# Tuning a nanobody against a fungal NIPSNAP protein

The target was a NIPSNAP domain-containing protein from Sordariomycetes. Its binding site was mostly helical, with contributions from nearby strands and loops. Structures and changes in binding alike came from a computational model judging predicted interfaces, not from measurement.

Target sequence: MKISFAFLFALPATLARQQPPTELRSYTLATVNATNQYVQIWKKHIESLKQFNITTRAVWTPEGNDKQVMALVQYAIGDDPADVGAAYMASEAFTNDMVGFNFSNFESVVSTVLDPTSFSPVL

Starting nanobody (VHH): QLQLVESGGGLVQAGGSLRLSCTASGSGDVMGWFRQGPGKEREFVAVIVGRSGKTYYVDSVKGRFTISRDNAKNTLYLQMNSLKSEDTAVYYCAAVFLDPLYPYRYWGKGTRVTVSS

Predicted structure:
């Protein structure tokens, strides 16, 4: 006896888990001294970013390059990194972190927003 | 030069409401309201990101304050509800330009808000 039943169930409204946006930022500085200064500034950025629900996962200096700082940050689910990043940079929290830093020392900033794969651990 | 003129400040009792206005001669990458209370450093209150219209607030005003804009009038608003004595400050309108990583700010002259108990 063959029994084939396909019934459409009214699924309850569920919150689909949206992966939080993750961003790798790479900063190239003009000098080793500016690089070291910017590393110290990142200690402050870790705390100030929290006001905007931005979590710092890591801050690195690459082996073999003493003029680069890299940071991995993670945004709240539903936030657009460009929008919340602009709000953060407009804040006095960001300005206070940057006191004493000469912005002409930034040679480049490269940003890559990353979507985790389905098998990626949640950060 | 960019010009920003605030209005709408005044004396109000705790629990009351005020609406601040800022007429701007142009727009920045971020438009916002900042405040400086007696003996305190200036702090951001609320901002609108120009490209998206997305808004952000300092935690102490979330749910009480609403920032909005009217692009046809080049006017930025701050609706302040459920005012508390700690909201007493000079409120500044600002246009913020993000270029390259350093924000430039143009400020209005400010409008005073006093919240009495």
């Amino acid at each position: 006896m063959k029994i084939s039943f396909a019934f459409l169930f009214a699924l309850p409204a569920t919150l689909a888990r949206q992966q939080p946006p993750t961003e790798l930022r790479s900063y190239t500085l003009a000098t080793v001294n500016a690089t070291n200064q910017y590393v110290q500034i990142w200690k402050k950025h870790i705390e100030s970013l929290k006001q905007f629900n931005i979590t710092t996962r890591a801050v690195w200096t690459p082996e073999g390059n003493d003029k680069q700082v890299m940071a991995l940050v993670q945004y709240a689910i539903g936030d657009d990194p460009a929008d919340v990043g602009a709000a953060y940079m407009a804040s006095e929290a960001f300005t206070n972190d940057m006191v004493g830093f000469n912005f002409s020392n930034f040679e480049s900033v490269v940003s890559t927003v990353l979507d985790p794969t389905s098998f990626s651990p949640v950060l | 030069q960019l010009q920003l003129v605030e209005s709408g400040g005044g004396l109000v009792q705790a629990g009351g409401s005020l609406r601040l206005s800022c007429t701007a001669s142009g727009s920045g990458d971020v438009m916002g309201w900042f405040r400086q209370g007696p003996g305190k450093e200036r702090e951001f209150v609320a901002v609108i990101v120009g490209r998206s219209g997305k808004t952000y607030y300092v935690d102490s005003v979330k749910g009480r304050f609403t920032i909005s804009r009217d692009n046809a009038k080049n006017t930025l608003y701050l609706q302040m509800n459920s005012l508390k004595s700690e909201d007493t400050a000079v409120y500044y309108c600002a246009a913020v330009f993000l270029d390259p990583l350093y924000p430039y700010r143009y400020w209005g002259k400010g409008t005073r808000v006093t919240v009495s108990s």

Numbering ran sequentially along each chain, without an antibody scheme. Every edit was made to the incumbent, the best nanobody so far.

## 1. Valine 30 to glutamate

Changing valine 30 to glutamate brought a large predicted loss, and the starting design stayed. Valine had rested against the target's Ala86 and Ala90, whereas the variant could not be placed reliably. Two alanine methyl groups probably offered nothing to compensate for burying a charge.

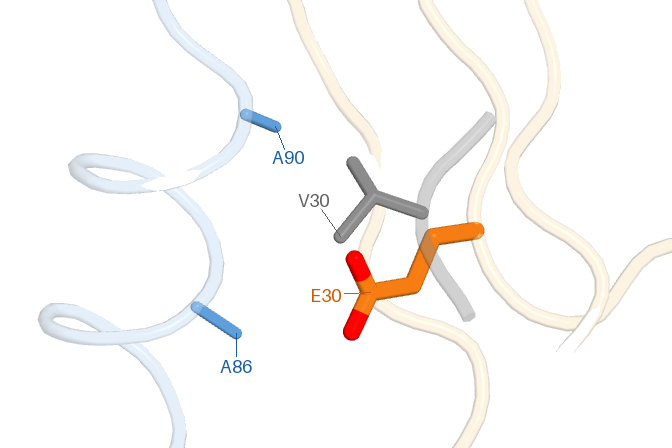
Valine 30 to glutamate, overlaid on the earlier pose, with the old side chain gray, the new one orange, and target Ala86 and Ala90 blue. Throughout, dashed lines are the polar contacts of just the one model drawn; the discussion ignores those that don't recur across predictions.

## 2. Proline 100 to methionine

Proline 100 to methionine improved predicted binding and was carried forward. Proline had only grazed target Met89, and methionine found no consistent partner, while the binder's Val49 and Lys54 lost packing against target Ala86 and Asp83, respectively. The contacts did not explain the gain, though removing proline may have relaxed the loop.

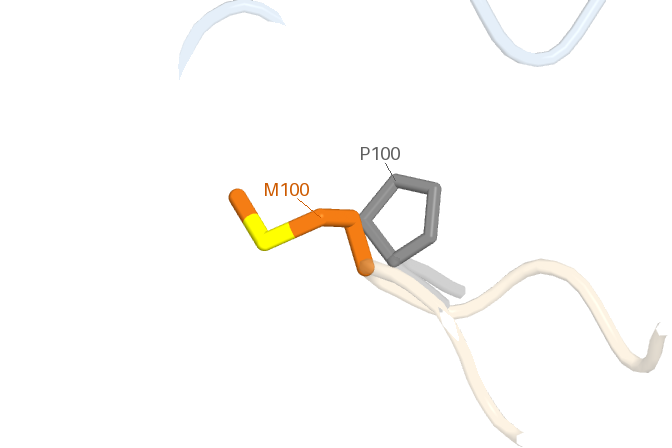
Proline 100 to methionine, with no target residue near enough to draw.

## 3. Tyrosine 56 to methionine

Tyrosine 56 to methionine was predicted to weaken binding and was dropped. Tyrosine had packed against target Asp83, Val84 and Ala87 and hydrogen-bonded to the Val84 backbone. Methionine kept the nonpolar partners but lost the Asp83 contact and the hydrogen bond, a plausible source of the cost. Binder Arg51 also lost its salt bridge to target Asp80.

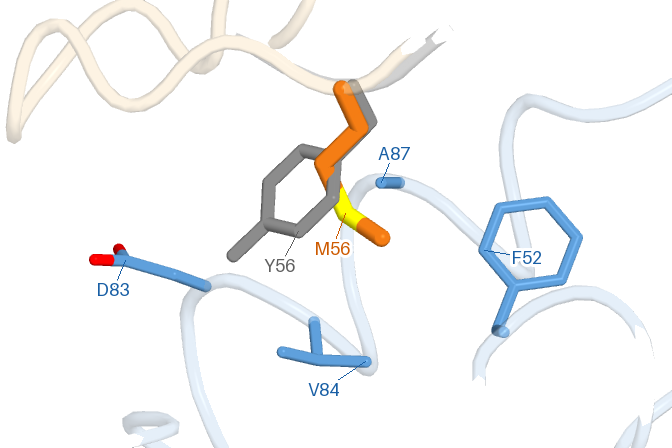
Tyrosine 56 to methionine, beside target Phe52, Asp83, Val84 and Ala87.

## 4. Tyrosine 56 to leucine

With tyrosine 56 changed to leucine, the nanobody was far less likely to bind, by the model, so tyrosine stayed. No dependable binding arrangement emerged. Leucine's lack of a flat ring or hydroxyl suggested that hydrophobicity alone was insufficient beside target Val84.

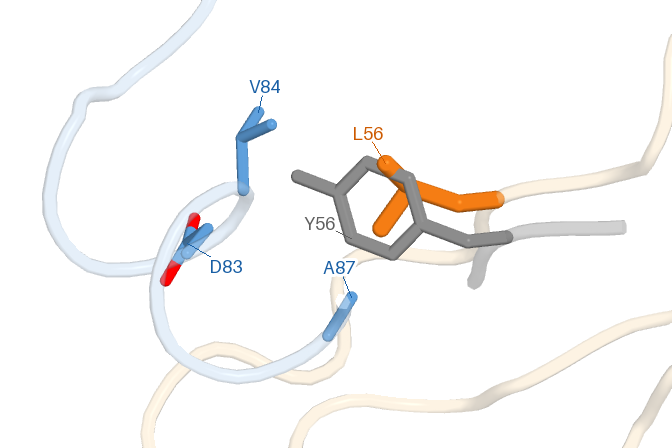
Tyrosine 56 to leucine, beside target Asp83, Val84 and Ala87.

## 5. Leucine 101 to isoleucine

Leucine 101 to isoleucine left predicted binding essentially unchanged, and the incumbent held. Leucine had touched target Tyr27, Phe103, Phe106 and Val109, while isoleucine retained only the phenylalanines. Those aromatic rings apparently accepted either branching pattern.

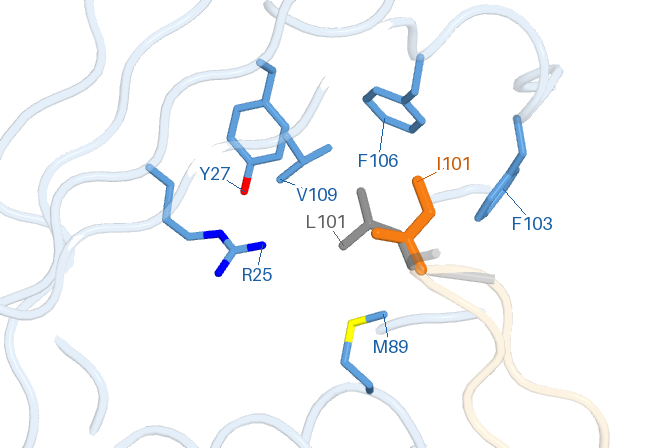
Leucine 101 to isoleucine, among target residues including Tyr27, Phe103, Phe106 and Val109.

## 6. Tyrosine 56 to arginine

Tyrosine 56 to arginine sharply reduced predicted binding and was rejected. The model found no convincing placement. Although long and able to donate hydrogen bonds, arginine probably carried an unwelcome charge toward target Val84 and Ala87, even with Asp83 nearby.

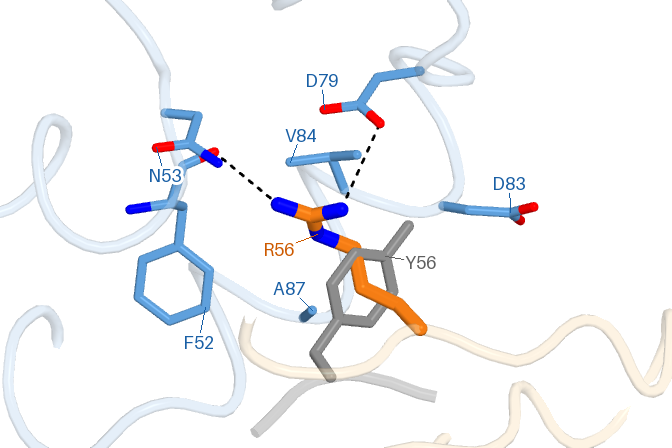
Tyrosine 56 to arginine, near target residues including Asp83, Val84 and Ala87.

## 7. Arginine 105 to histidine

Arginine 105 to histidine gave a predicted gain and joined Met100 in the incumbent. Arginine had hydrogen-bonded to target Thr95 and the backbones of Ala90 and Ser91. Histidine kept only the Ala90 bond but packed against Ala90 and Glu92.

Nearby, binder Trp107 reached target Glu92, and binder Pro103 traded target Phe94 for Met89. A compact ring may have fitted this helical surface more snugly, outweighing the lost hydrogen bonds.

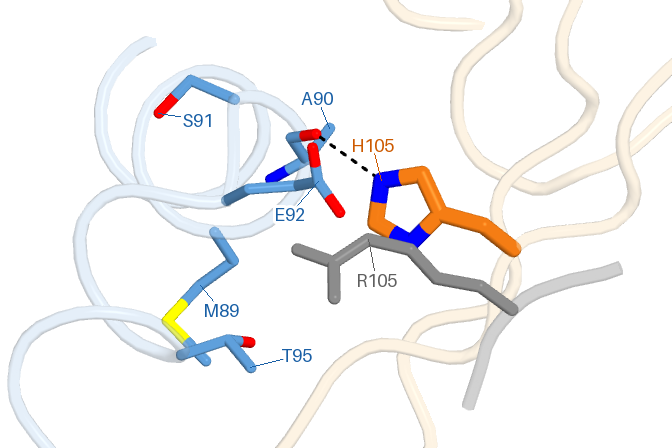
Arginine 105 to histidine, beside target Met89, Ala90, Ser91, Glu92 and Thr95.

## 8. Valine 30 to tyrosine, tyrosine 102 to serine

Combining valine 30 to tyrosine with tyrosine 102 to serine was predicted to weaken binding greatly, and neither was kept. The complex could not be modelled with confidence. Crowding at target Ala86 and Ala90, lost packing against target Phe103, or both could have been responsible.

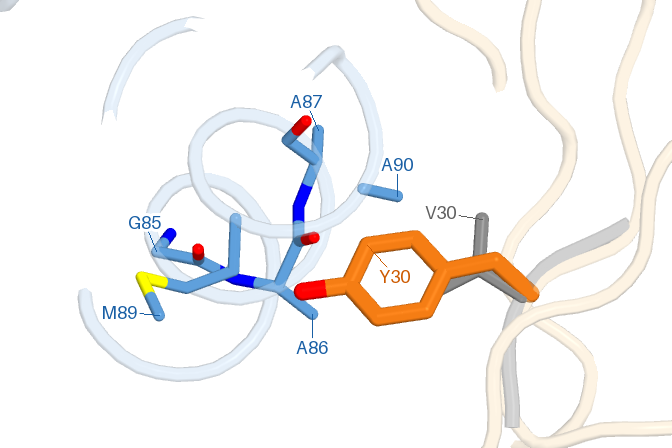
Valine 30 to tyrosine, overlaid on the earlier pose near target Ala86, Ala87 and Ala90.

## 9. Tyrosine 56 to histidine, leucine 98 to arginine

Tyrosine 56 to histidine plus leucine 98 to arginine produced a large predicted loss, leaving the incumbent in place. Without a trustworthy structure, the cause stayed open. Histidine may have fallen short of the target's Val84 backbone, while arginine put a charge where leucine had covered target Ala86.

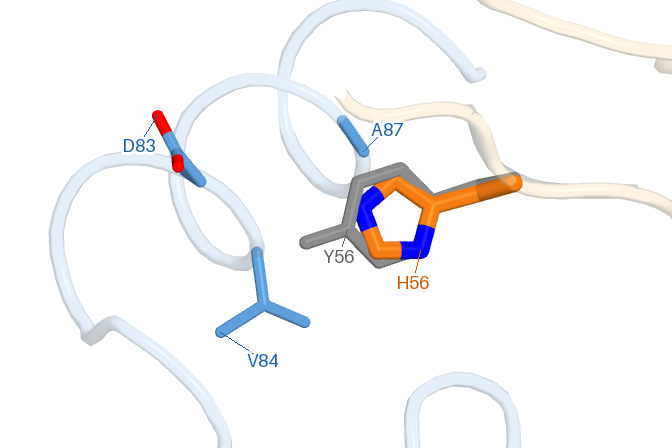
Tyrosine 56 to histidine, overlaid on the earlier pose beside target Asp83, Val84 and Ala87.

## 10. Methionine 100 to proline, proline 103 to tyrosine

The variant pairing methionine 100 to proline with proline 103 to tyrosine was predicted to bind much worse and was discarded. Its position on the target was uncertain. It undid an earlier gain and replaced a compact residue lying against target Met89 with a bulky one, possibly distorting the loop.

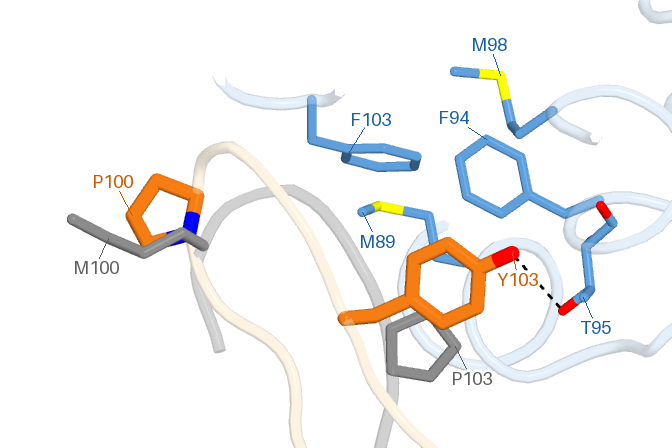
Proline 103 to tyrosine and methionine 100 to proline, near target Met89, Phe94 and Phe103.

## 11. Tyrosine 56 to serine

Predicted binding fell steeply with tyrosine 56 to serine, so the edit was dropped. No reliable complex emerged. Serine kept a hydroxyl but probably lacked the reach to bond to the target's Val84 backbone and the surface to cover Ala87.

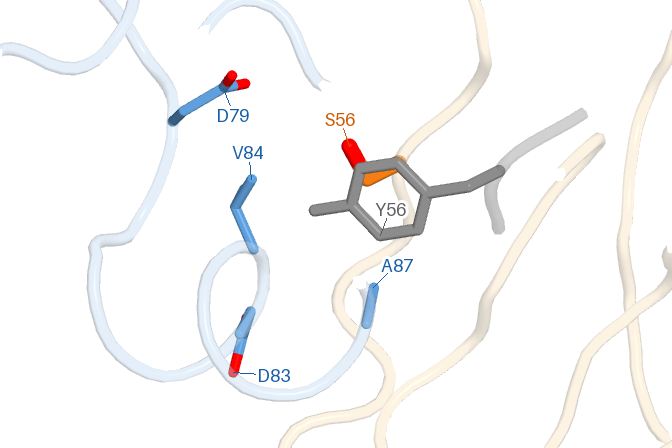
Tyrosine 56 to serine, beside target Asp79, Asp83, Val84 and Ala87.

## 12. Valine 30 to tyrosine, leucine 101 to tyrosine

Valine 30 to tyrosine with leucine 101 to tyrosine made binding far less likely, by the model, and the incumbent remained. The variant had no well-defined placement. Either ring might have been too large, one facing target Ala86 and Ala90, the other target Phe103, Phe106 and Val109.

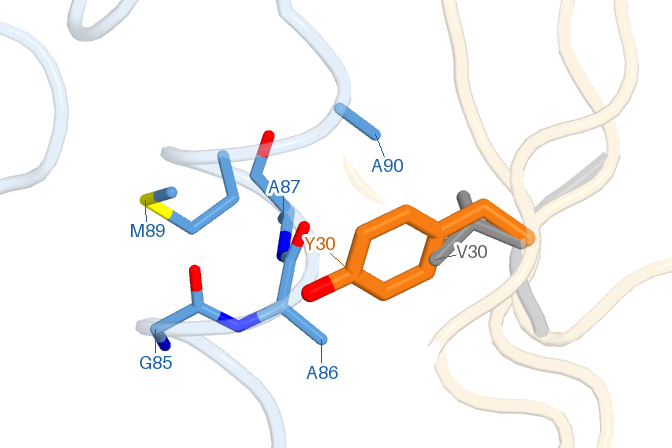
Valine 30 to tyrosine, overlaid on the earlier pose near target Ala86, Met89 and Ala90.

## 13. Tyrosine 56 to isoleucine, leucine 101 to tryptophan

A large predicted loss followed tyrosine 56 to isoleucine together with leucine 101 to tryptophan, and both were rejected. Isoleucine touched target Val84 and Ala87 but lost Asp83 and the backbone hydrogen bond. Tryptophan left target Phe103 and Val109, reached residues including Arg25, Tyr88 and Phe94, and hydrogen-bonded to Tyr38.

The nanobody also shifted on the target. Tryptophan's broad contacts did not guarantee a better fit, although its own effect was not isolated.

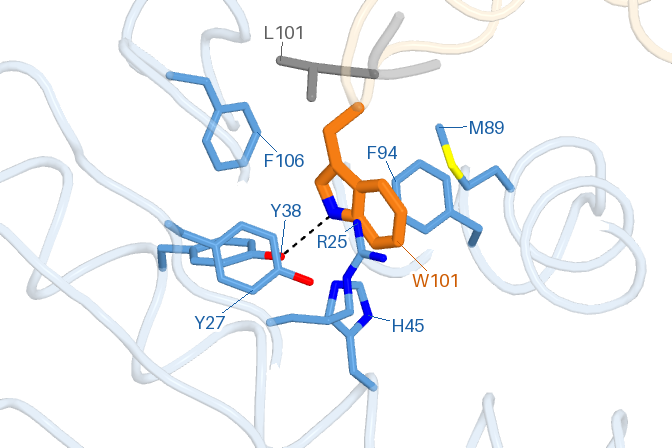
Leucine 101 to tryptophan, among target residues including Arg25, Tyr27, Tyr38 and Phe94.

## 14. Leucine 101 to isoleucine, tyrosine 102 to arginine

Leucine 101 to isoleucine and tyrosine 102 to arginine were together predicted to strengthen binding, and both entered the incumbent. Isoleucine kept target Phe103, Phe106 and Val109 and added Tyr27 and Phe94. Arginine lay against Phe103, as tyrosine had. Binder Leu98 and Met100 picked up target Met89 and Val109, respectively, though binder Arg42 lost a salt bridge to target Glu92.

Fuller hydrophobic packing plausibly explained the gain. Isoleucine alone had been neutral in an earlier incumbent, but arginine was never tested alone, so the credit belonged to the pair.

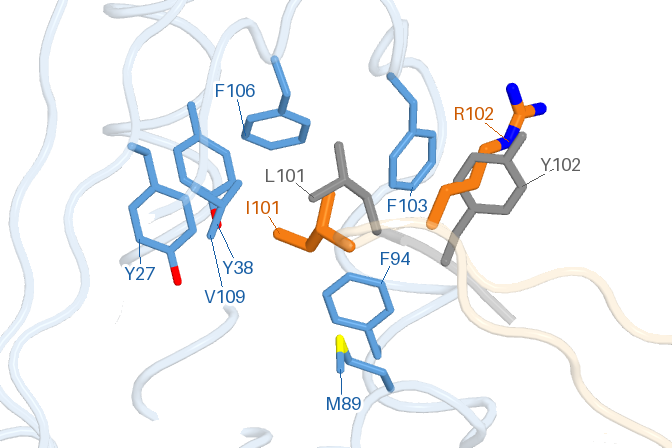
Leucine 101 to isoleucine and tyrosine 102 to arginine, near target Tyr27, Phe94, Phe103, Phe106 and Val109.

## 15. Valine 30 to phenylalanine, valine 49 to asparagine

Valine 30 to phenylalanine plus valine 49 to asparagine greatly reduced predicted binding and was not kept. Phenylalanine added target Ala87 to Ala86 and Ala90, and asparagine replaced packing against target Asp83 with a hydrogen bond. However, binder Tyr56 lost its bond to the target backbone, and binder Val47 and Met100 lost their packing. The larger ring may have propped the surfaces apart.

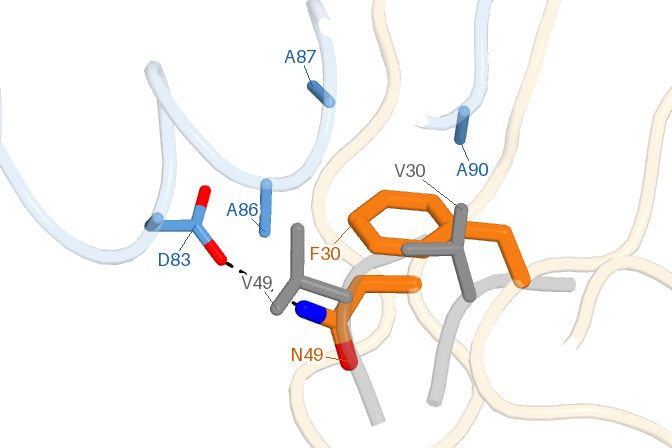
Valine 30 to phenylalanine and valine 49 to asparagine, beside target Asp83, Ala86, Ala87 and Ala90.

## 16. Tyrosine 56 to threonine

With tyrosine 56 changed to threonine, the nanobody was predicted to bind worse, and the incumbent stood. Threonine touched target Phe52 and Ala87 but gave up Asp83 and Val84, including the hydrogen bond, probably through shorter reach. Why it cost less than leucine or serine was unclear.

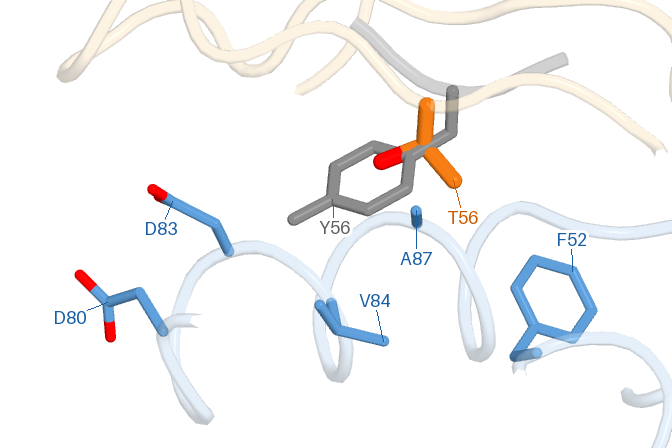
Tyrosine 56 to threonine, beside target Phe52, Asp80, Asp83, Val84 and Ala87.

## 17. Serine 52 to lysine, arginine 102 to tyrosine

Serine 52 to lysine with arginine 102 to tyrosine caused a large predicted loss, so neither was adopted. Lysine exchanged serine's hydrogen bond to target Asp83 for a salt bridge to Asp80, while tyrosine maintained contact with target Phe103. A flexible salt bridge may have been a poor substitute for serine's short link, but the reversion could also have contributed.

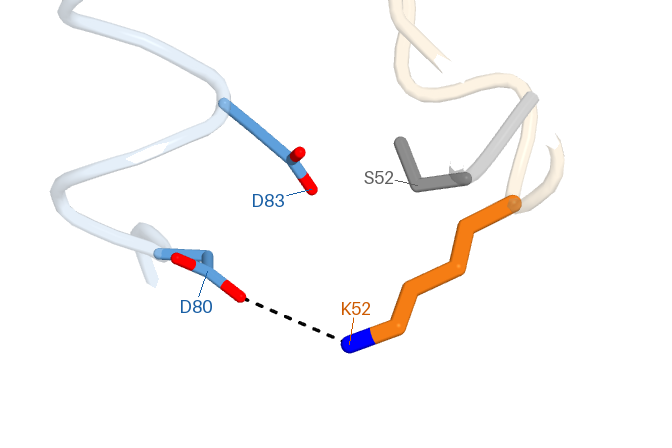
Serine 52 to lysine, beside target Asp80 and Asp83.

## The resulting design

Variant 14 was the overall best and was predicted to bind far better than the start. It carried proline 100 to methionine, leucine 101 to isoleucine, tyrosine 102 to arginine and arginine 105 to histidine.

Final sequence: QLQLVESGGGLVQAGGSLRLSCTASGSGDVMGWFRQGPGKEREFVAVIVGRSGKTYYVDSVKGRFTISRDNAKNTLYLQMNSLKSEDTAVYYCAAVFLDMIRPYHYWGKGTRVTVSS

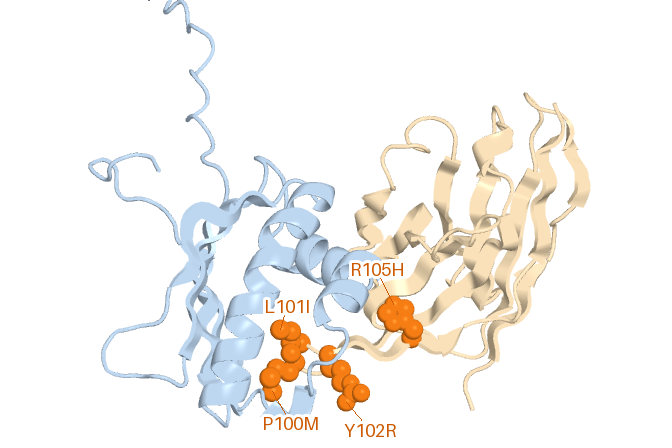
The whole final complex, with the target pale blue, the binder pale orange and side chains differing from the start as orange spheres.

## What this target wanted from a binder

The predictions favored modest aliphatic side chains at binder positions 30, 47, 96 and 98, covering the target's helical Ala86, Ala87 and Ala90. Tyrosine was preferred at binder position 56, apparently for combining packing with a hydrogen bond to the target's Val84 backbone. Beside it, binder Arg51 and Ser52 supplied a positive charge and a short hydrogen-bond donor for target Asp83.

The predicted gains all came from the binder's third antigen-binding loop. There, Met100 and Ile101 met target Val109, Ile101 and Pro103 packed into the aromatic patch around target Phe94 and Phe103, Arg102 leaned on that patch, and compact His105 bonded to the target's Ala90 backbone.

The predictions argued against replacing binder Tyr56 or putting a negative charge at position 30. Aromatic bulk at binder positions 30, 101 and 103 also looked unfavorable, although that evidence came only from paired edits.